# Nanobody design against an RsbT co-antagonist protein

The target was the RsbT co-antagonist protein RsbRD N-terminal domain-containing protein from Opitutae.

Target sequence: MSLNRLEQTLFSYWEKHPDELRHWQAKVAQVARDSSPPGELARSIERELWEHCVERSPHVPALRDQAGGLHRVSLLNLAEHIIRLWGSPPKPKKPASPSV

Starting nanobody, numbered sequentially along the chain: QVQLVETGGGLVQAGGSLRLSCAASGSTSRISRMGWFRQAPGKEREFVATIGRLFGSTYYADSVKGRFTISRDNGKNMVYLQMHSLKPEDTAIYYCAARVEAEYFNPYNYDYWGQGTQVTVSS

Predicted starting complex, target first:
Amino acid sequence: MSLNRLEQTLFSYWEKHPDELRHWQAKVAQVARDSSPPGELARSIERELWEHCVERSPHVPALRDQAGGLHRVSLLNLAEHIIRLWGSPPKPKKPASPSV
Amino acid sequence: QVQLVETGGGLVQAGGSLRLSCAASGSTSRISRMGWFRQAPGKEREFVATIGRLFGSTYYADSVKGRFTISRDNGKNMVYLQMHSLKPEDTAIYYCAARVEAEYFNPYNYDYWGQGTQVTVSS
Repeated sequence: MSLNRLEQTLFSYWEKHPDELRHWQAKVAQVARDSSPPGELARSIERELWEHCVERSPHVPALRDQAGGLHRVSLLNLAEHIIRLWGSPPKPKKPASPSV
Repeated sequence: QVQLVETGGGLVQAGGSLRLSCAASGSTSRISRMGWFRQAPGKEREFVATIGRLFGSTYYADSVKGRFTISRDNGKNMVYLQMHSLKPEDTAIYYCAARVEAEYFNPYNYDYWGQGTQVTVSS
């Protein structure tokens, strides 16, 4: 697992808040359909993840405890991870044959 | 540079409604979040509401939850604050603000600010 502590904390938060998890899954899928270059998409989602942490930090003790550090922390591994997990269309009715 | 212009302020009776608008112009593509703050005379500026660019996620101050709604248009250069059930305590100058990226965990640190629009709620 290559996620840093803040990334793990955010993922654990979503596991406990399934309505917010579903919201993020839907939004990641939506923005992935915009055909942005993969690196550009990951950086855009990484900025959104950071803003989410900042906005939630007054009300979520686990995030507030991490906010005691004043340094910007990269969330890029989590961004890339959720793009892989949630950035695809719904699973096809049957598996596609390997074509490439 | 980003320039922000608020409109829609005015005088309204308690229980009334107002809608504030904020137009963003200039180098707006890097803005990650826009929001509204307010400052009453003799008080510190306080957070009201904020909305994210990519996902449209919203947060509200406890004092306005259920009464105020922040929204944005499809072009993402306009942000609105719909205010209902206004109280005399909501009297303040309302500022639109925009952030490129928070440098650390400070939800109230914004990079660009509008000139403000006065909202006055009379009894």

All structures and binding outcomes here are computed predictions, and none was measured in an assay.

## Round 1

Scoring glutamate 101 to tyrosine with tyrosine 104 to lysine, both in CDR3, suggested far poorer binding. Glu101 had formed a salt bridge with the target's Arg72, and Tyr104 had packed against its Leu70. The variant could not be placed reliably. Removing an acid and adding a base near that arginine may have been unfavorable, but neither mutation was tested alone.

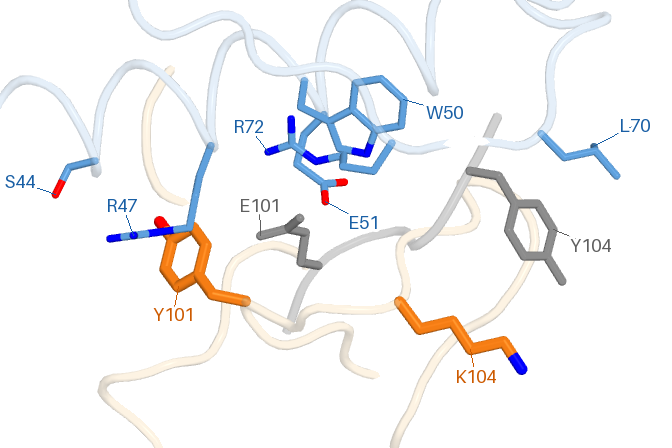
Tyr101 and Lys104 (orange) overlaid on the parent pose and its old side chains (gray), with target residues including Leu70 and Arg72 (blue). Throughout, dashed lines are the polar contacts of just the one model drawn; a bond that most other predictions lack is treated as absent in the text.

## Round 2

The leucine 54 to phenylalanine variant was predicted to perform worse than the parent sequence. In CDR2, Leu54 had rested against the target's Val31, Ser44, Ile45 and Glu48, with a backbone hydrogen bond to Glu48. Phenylalanine kept all of this except the Ile45 contact. Its ring may have fitted poorly beside the binder's equally bulky Phe55.

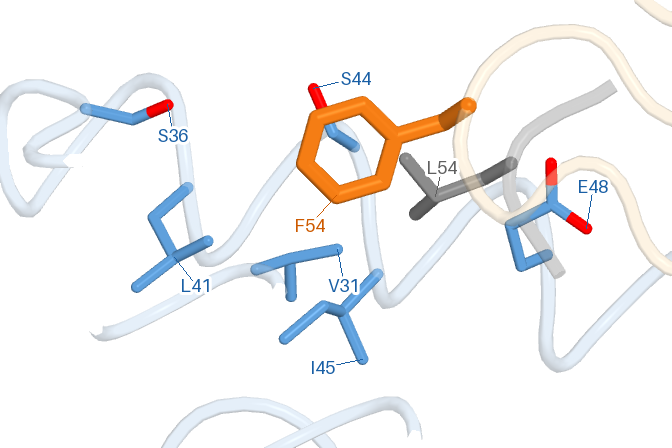
Leucine 54 to phenylalanine, near target Val31, Ser44, Ile45 and Glu48.

## Round 3

Proline 107 to tryptophan with tyrosine 110 to arginine was predicted to make the binder far less potent. In CDR3, Pro107 had lain against the target's Val54, Glu55 and Pro58, while Tyr110 only grazed Glu55. No dependable pose emerged. Replacing a compact, rigid proline may have disturbed the loop, although the arginine could also have been responsible.

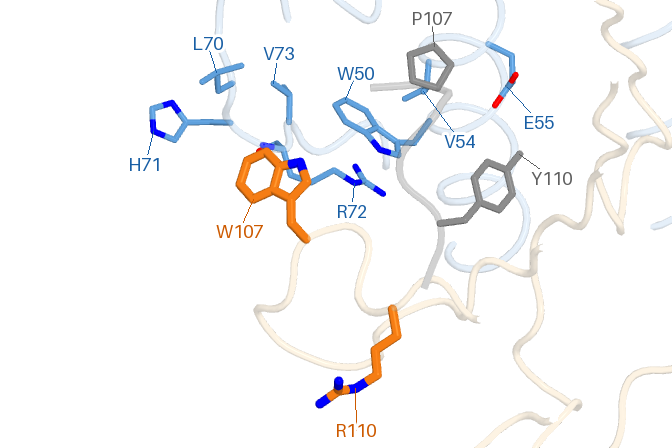
Trp107 and Arg110 overlaid on the parent pose, near target Val54 and Glu55.

## Round 4

With phenylalanine 55 to valine, predicted recognition of the target was far poorer. The CDR2 ring had covered the target's Trp24, Lys27, Val28, Val31 and Glu48, and the variant had no convincing placement. With leucine still at binder position 54, valine probably left too little bulk to fill this largely nonpolar patch.

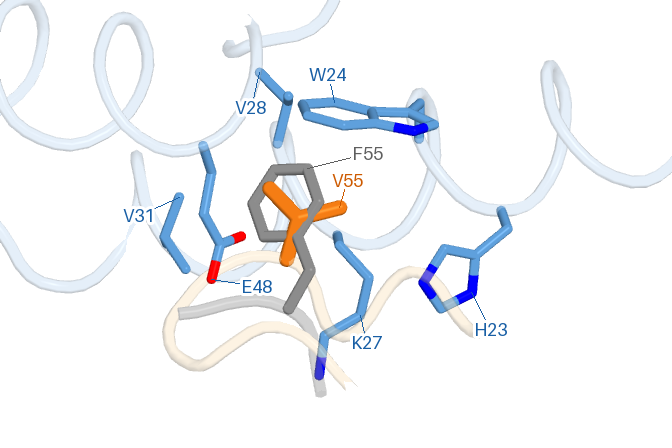
Phenylalanine 55 to valine, near target Trp24, Lys27, Val28 and Val31.

## Round 5

For arginine 99 to glutamine with asparagine 106 to aspartate, predicted affinity worsened sharply. Arg99 in CDR3 had formed salt bridges with the target's Glu51 and Glu55, whereas Asn106 merely brushed its Val54. The modelled complex was too uncertain to read. Together the mutations made the loop more negative, which probably suited this acidic helix poorly.

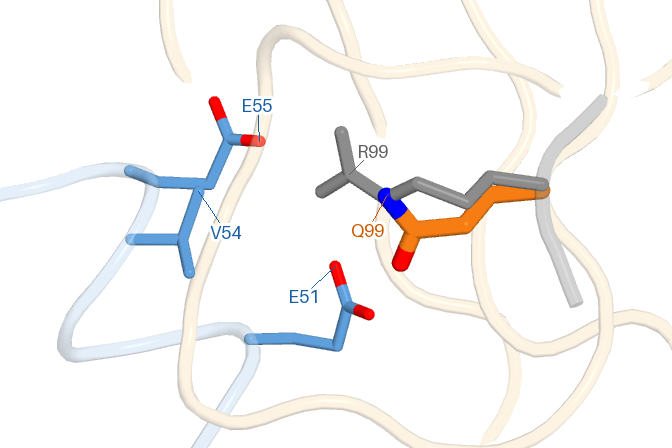
Arginine 99 to glutamine overlaid on the parent pose, near target Glu51 and Glu55.

## Round 6

Introducing phenylalanine 55 to tryptophan and tyrosine 59 to leucine was predicted to lower binding greatly. In CDR2, Phe55 had occupied the patch by the target's Trp24, and Tyr59 had hydrogen-bonded to its His52 while leaning on Glu55 and Arg56. No reliable pose was found. Tryptophan may have been too large, and leucine lacks a hydroxyl, but their effects could not be separated.

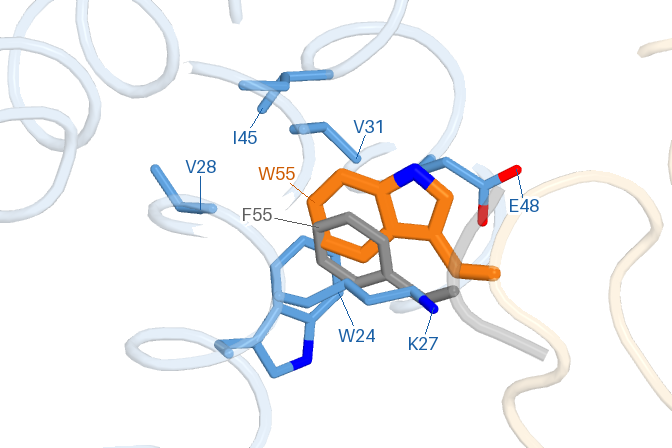
Phenylalanine 55 to tryptophan, near target Trp24, Lys27, Val31 and Ile45.

## Round 7

Scoring leucine 54 to phenylalanine together with phenylalanine 55 to valine suggested better binding, and this variant became the parent sequence. Phe54 now lay against the target's Ser44, Arg47 and Glu48. Val55 took over the Val31 and Ile45 contacts that Leu54 had made, and also touched Lys27, Ser44 and Glu48. The backbones of binder residues 54, 55 and 56 hydrogen-bonded to Glu48, and the binder's Ser57 reached the target's Trp24.

The binder's Arg33 traded its salt bridge with target Glu51 for packing, and Tyr59 lost its bond to target His52. Each mutation had fared poorly alone, so the gain depended on the pair. The smaller residue at 55 apparently let CDR2 resettle with the ring at 54.

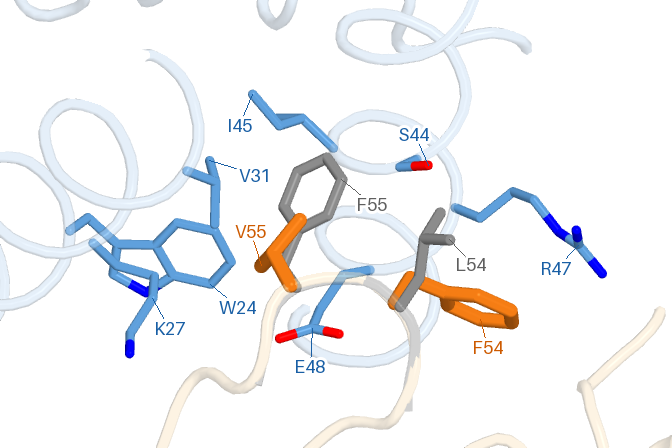
Phe54 and Val55 with the old binder overlaid on the new pose, near target Val31, Ile45, Arg47 and Glu48.

## Round 8

The glutamate 103 to glutamine variant was predicted to perform worse than the new parent sequence. This CDR3 residue had made a backbone-to-backbone hydrogen bond with the target's Arg72, whereas glutamine only skimmed its Val54. The binder's Arg33 gained salt bridges to target Glu48 and Glu51, but some CDR2 packing on Ser44 and Glu48 disappeared. Since the lost bond involved no side chain, the effect was probably indirect, through loop position.

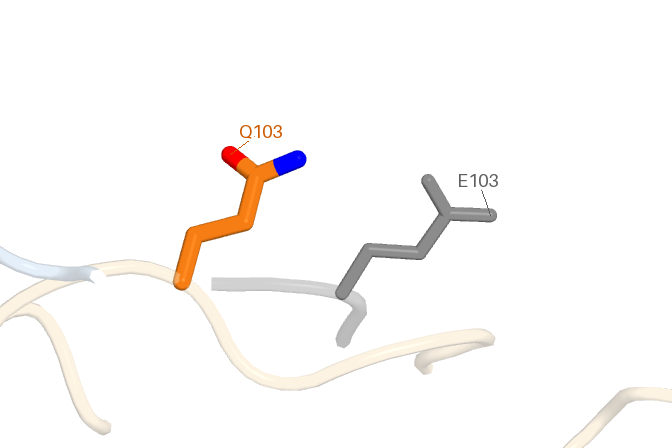
Glutamate 103 to glutamine with the old binder overlaid on the new pose, and no target residue close enough to be drawn.

## Round 9

Serine 32 to glycine was predicted to make the binder less potent. In CDR1, Ser32 had touched and hydrogen-bonded to the target's Glu51, while glycine held no lasting contact. The binder's Arg33 and Arg99 picked up contacts with target Glu55, but its Phe105 lost a backbone bond to target Leu70, and CDR2 packing thinned. The serine hydroxyl seemed a useful partner for the carboxylate.

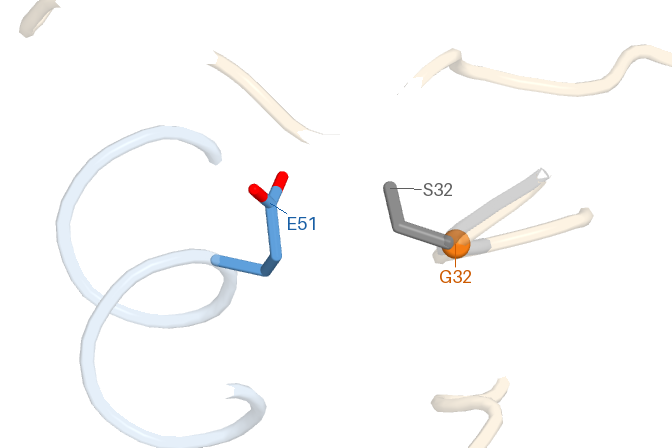
Serine 32 to glycine, beside target Glu51.

## Round 10

With tyrosine 104 to tryptophan, predicted recognition was far poorer. In this parent sequence, Tyr104 of CDR3 had only lightly touched the target's Trp50, Val54, Leu70 and His71. Tryptophan packed against Trp50, but the pose shifted. The binder's Ser32 and Arg33 stopped packing on target Glu51, although Arg33 gained salt bridges, and its Phe54 moved from target Arg47 to Val31. The larger ring apparently won a local contact at the expense of the overall fit.

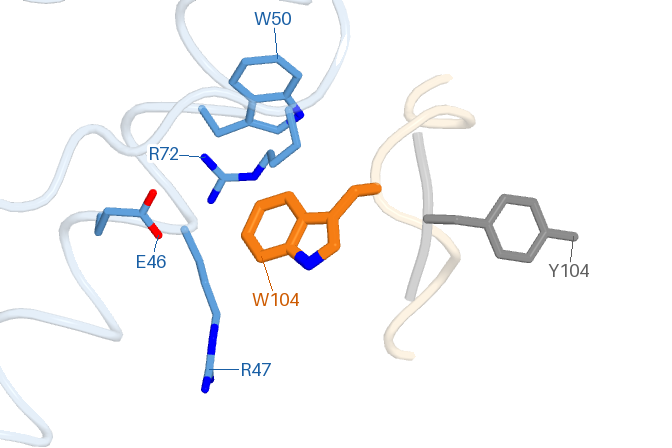
Tyrosine 104 to tryptophan with the old binder overlaid on the new pose, near target Arg47, Trp50 and Arg72.

## Round 11

For threonine 50 to valine, predicted affinity improved, and the mutation was carried forward. Thr50 in CDR2 had packed against the target's Glu55, which valine hardly reached. The contacts did not explain the gain. Exchanging a hydroxyl for a methyl may have helped the binder's own packing.

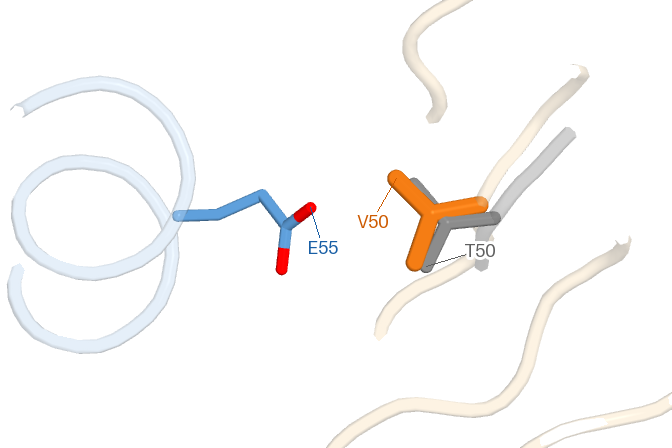
Threonine 50 to valine, beside target Glu55.

## Round 12

Introducing arginine 33 to tryptophan and alanine 102 to proline was predicted to lower binding greatly. Arg33 in CDR1 had rested on the target's Glu51. Ala102 in CDR3 had touched its Val54 and made backbone hydrogen bonds to Trp50 and Glu51. The variant yielded no trustworthy pose. Proline has no backbone NH to donate, and tryptophan removed a positive charge beside an acid, so either could have been harmful.

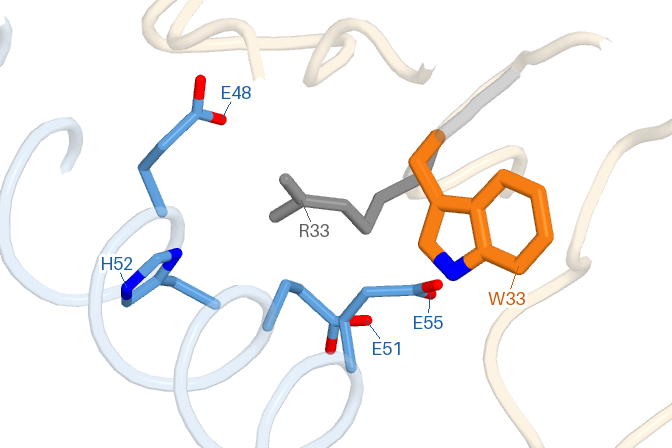
Arginine 33 to tryptophan overlaid on the parent pose, near target Glu48, Glu51 and Glu55.

## Round 13

Scoring glycine 56 to valine with tyrosine 108 to phenylalanine suggested far poorer binding. The backbone of Gly56 in CDR2 had hydrogen-bonded to the target's Lys27 and Glu48, while Tyr108 in CDR3 just brushed its Pro58. The variant's placement was uncertain. A branched side chain may have distorted the CDR2 turn, though that mutation was not isolated.

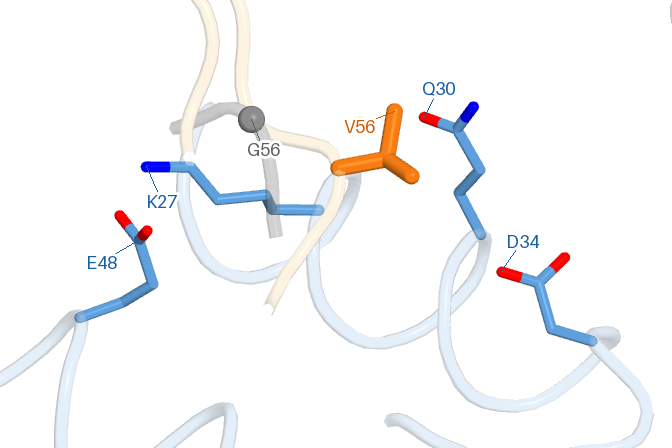
Glycine 56 to valine, near target Lys27 and Glu48.

## Round 14

The serine 57 to glycine variant was predicted to perform far worse than the parent sequence. This CDR2 serine had packed against the target's Trp24 and Glu48, bonding to Glu48 through both backbone and side chain. With glycine, no credible pose remained. Losing the hydroxyl and adding flexibility probably loosened the loop's hold on that glutamate.

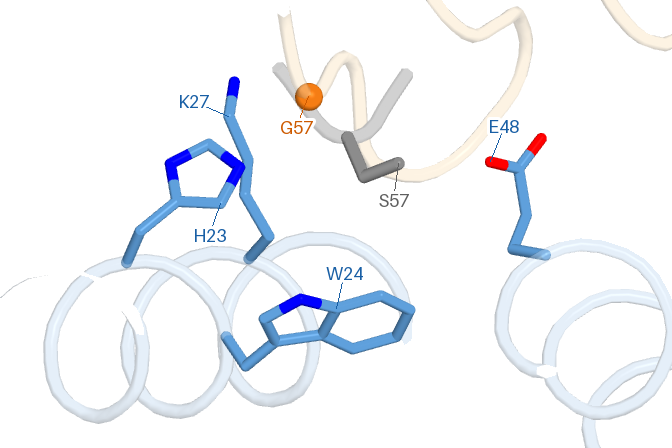
Serine 57 to glycine, near target Trp24 and Glu48.

## Round 15

Phenylalanine 105 to leucine with asparagine 106 to leucine was predicted to make the binder far less potent. In CDR3, Phe105 had nestled among the target's Leu6, Trp50, Cys53, Val54, Ser57 and Ala67, with a backbone bond to Leu70. Asn106 had been peripheral. The variant could not be positioned with confidence. Leucine at 105 may have underfilled this mostly hydrophobic site, although a contribution from 106 could not be excluded.

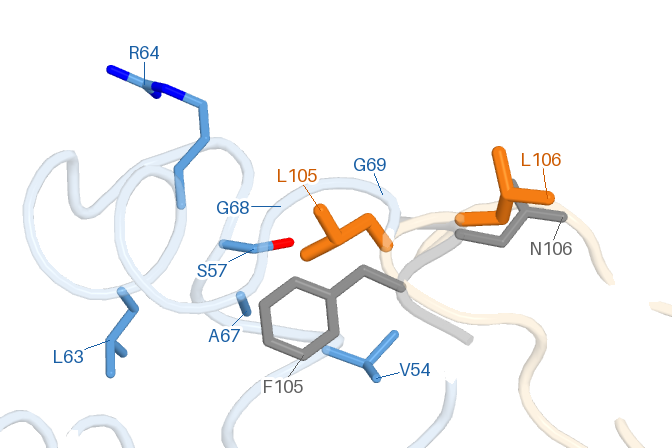
Leucine at binder positions 105 and 106, near target Val54, Ser57, Leu63 and Ala67.

## Round 16

With valine 55 to isoleucine and asparagine 106 to serine, predicted recognition improved, and both mutations were kept. Ile55 in CDR2 retained valine's packing against the target's Lys27, Val31, Ser44, Ile45 and Glu48, and its backbone bond to Glu48. Ser106 in CDR3, like asparagine, only grazed the target's Val54. Isoleucine may have filled its site more snugly, but the unchanged contacts left the credit unassigned.

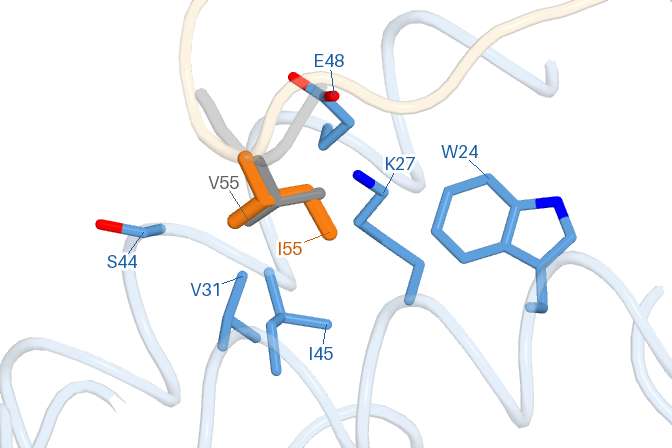
Valine 55 to isoleucine, near target Lys27, Val31, Ile45 and Glu48.

## The best design

The round 16 variant was best overall, with a confidently modelled interface and far better predicted binding than the starting nanobody. It differed from the start at Val50, Phe54, Ile55 and Ser106.

Final sequence: QVQLVETGGGLVQAGGSLRLSCAASGSTSRISRMGWFRQAPGKEREFVAVIGRFIGSTYYADSVKGRFTISRDNGKNMVYLQMHSLKPEDTAIYYCAARVEAEYFSPYNYDYWGQGTQVTVSS

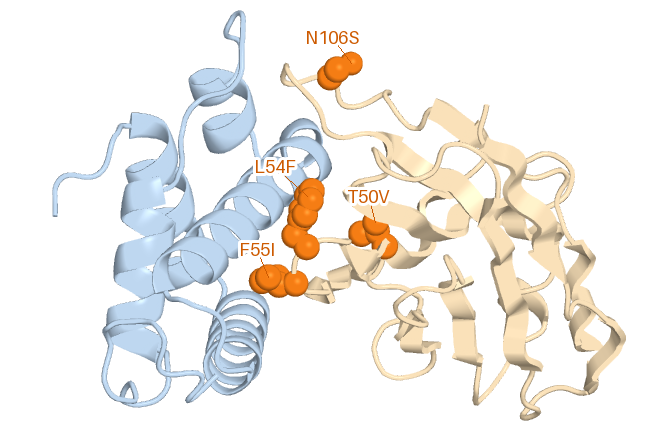
The final complex, with the target pale blue, the binder pale orange and side chains that differ from the start as orange spheres.

## What this target wants from a binder

In CDR2, the predictions favored phenylalanine at 54 paired with a branched aliphatic residue at 55, facing the target's Val31 and Ile45. They also favored keeping Ser57, and probably Gly56, in a loop that hydrogen-bonded closely to the target's Glu48. Valine was preferred to threonine at binder position 50.

Opposite the target's acidic Glu51, the favored design kept a hydroxyl at Ser32 and positive charges at Arg33 and Arg99. In CDR3 it retained Phe105 in the hydrophobic site by target Trp50, Ala102 for backbone bonds, Glu101 paired with target Arg47, and Pro107 against target Pro58. Apart from Ser32, these were only mutated in pairs, so their individual importance remained inferred.

The predictions argued against glycine at binder position 32 or 57, glutamine at 103 and tryptophan at 104. They also disfavored making the leucine 54 to phenylalanine or phenylalanine 55 to valine mutation without its partner.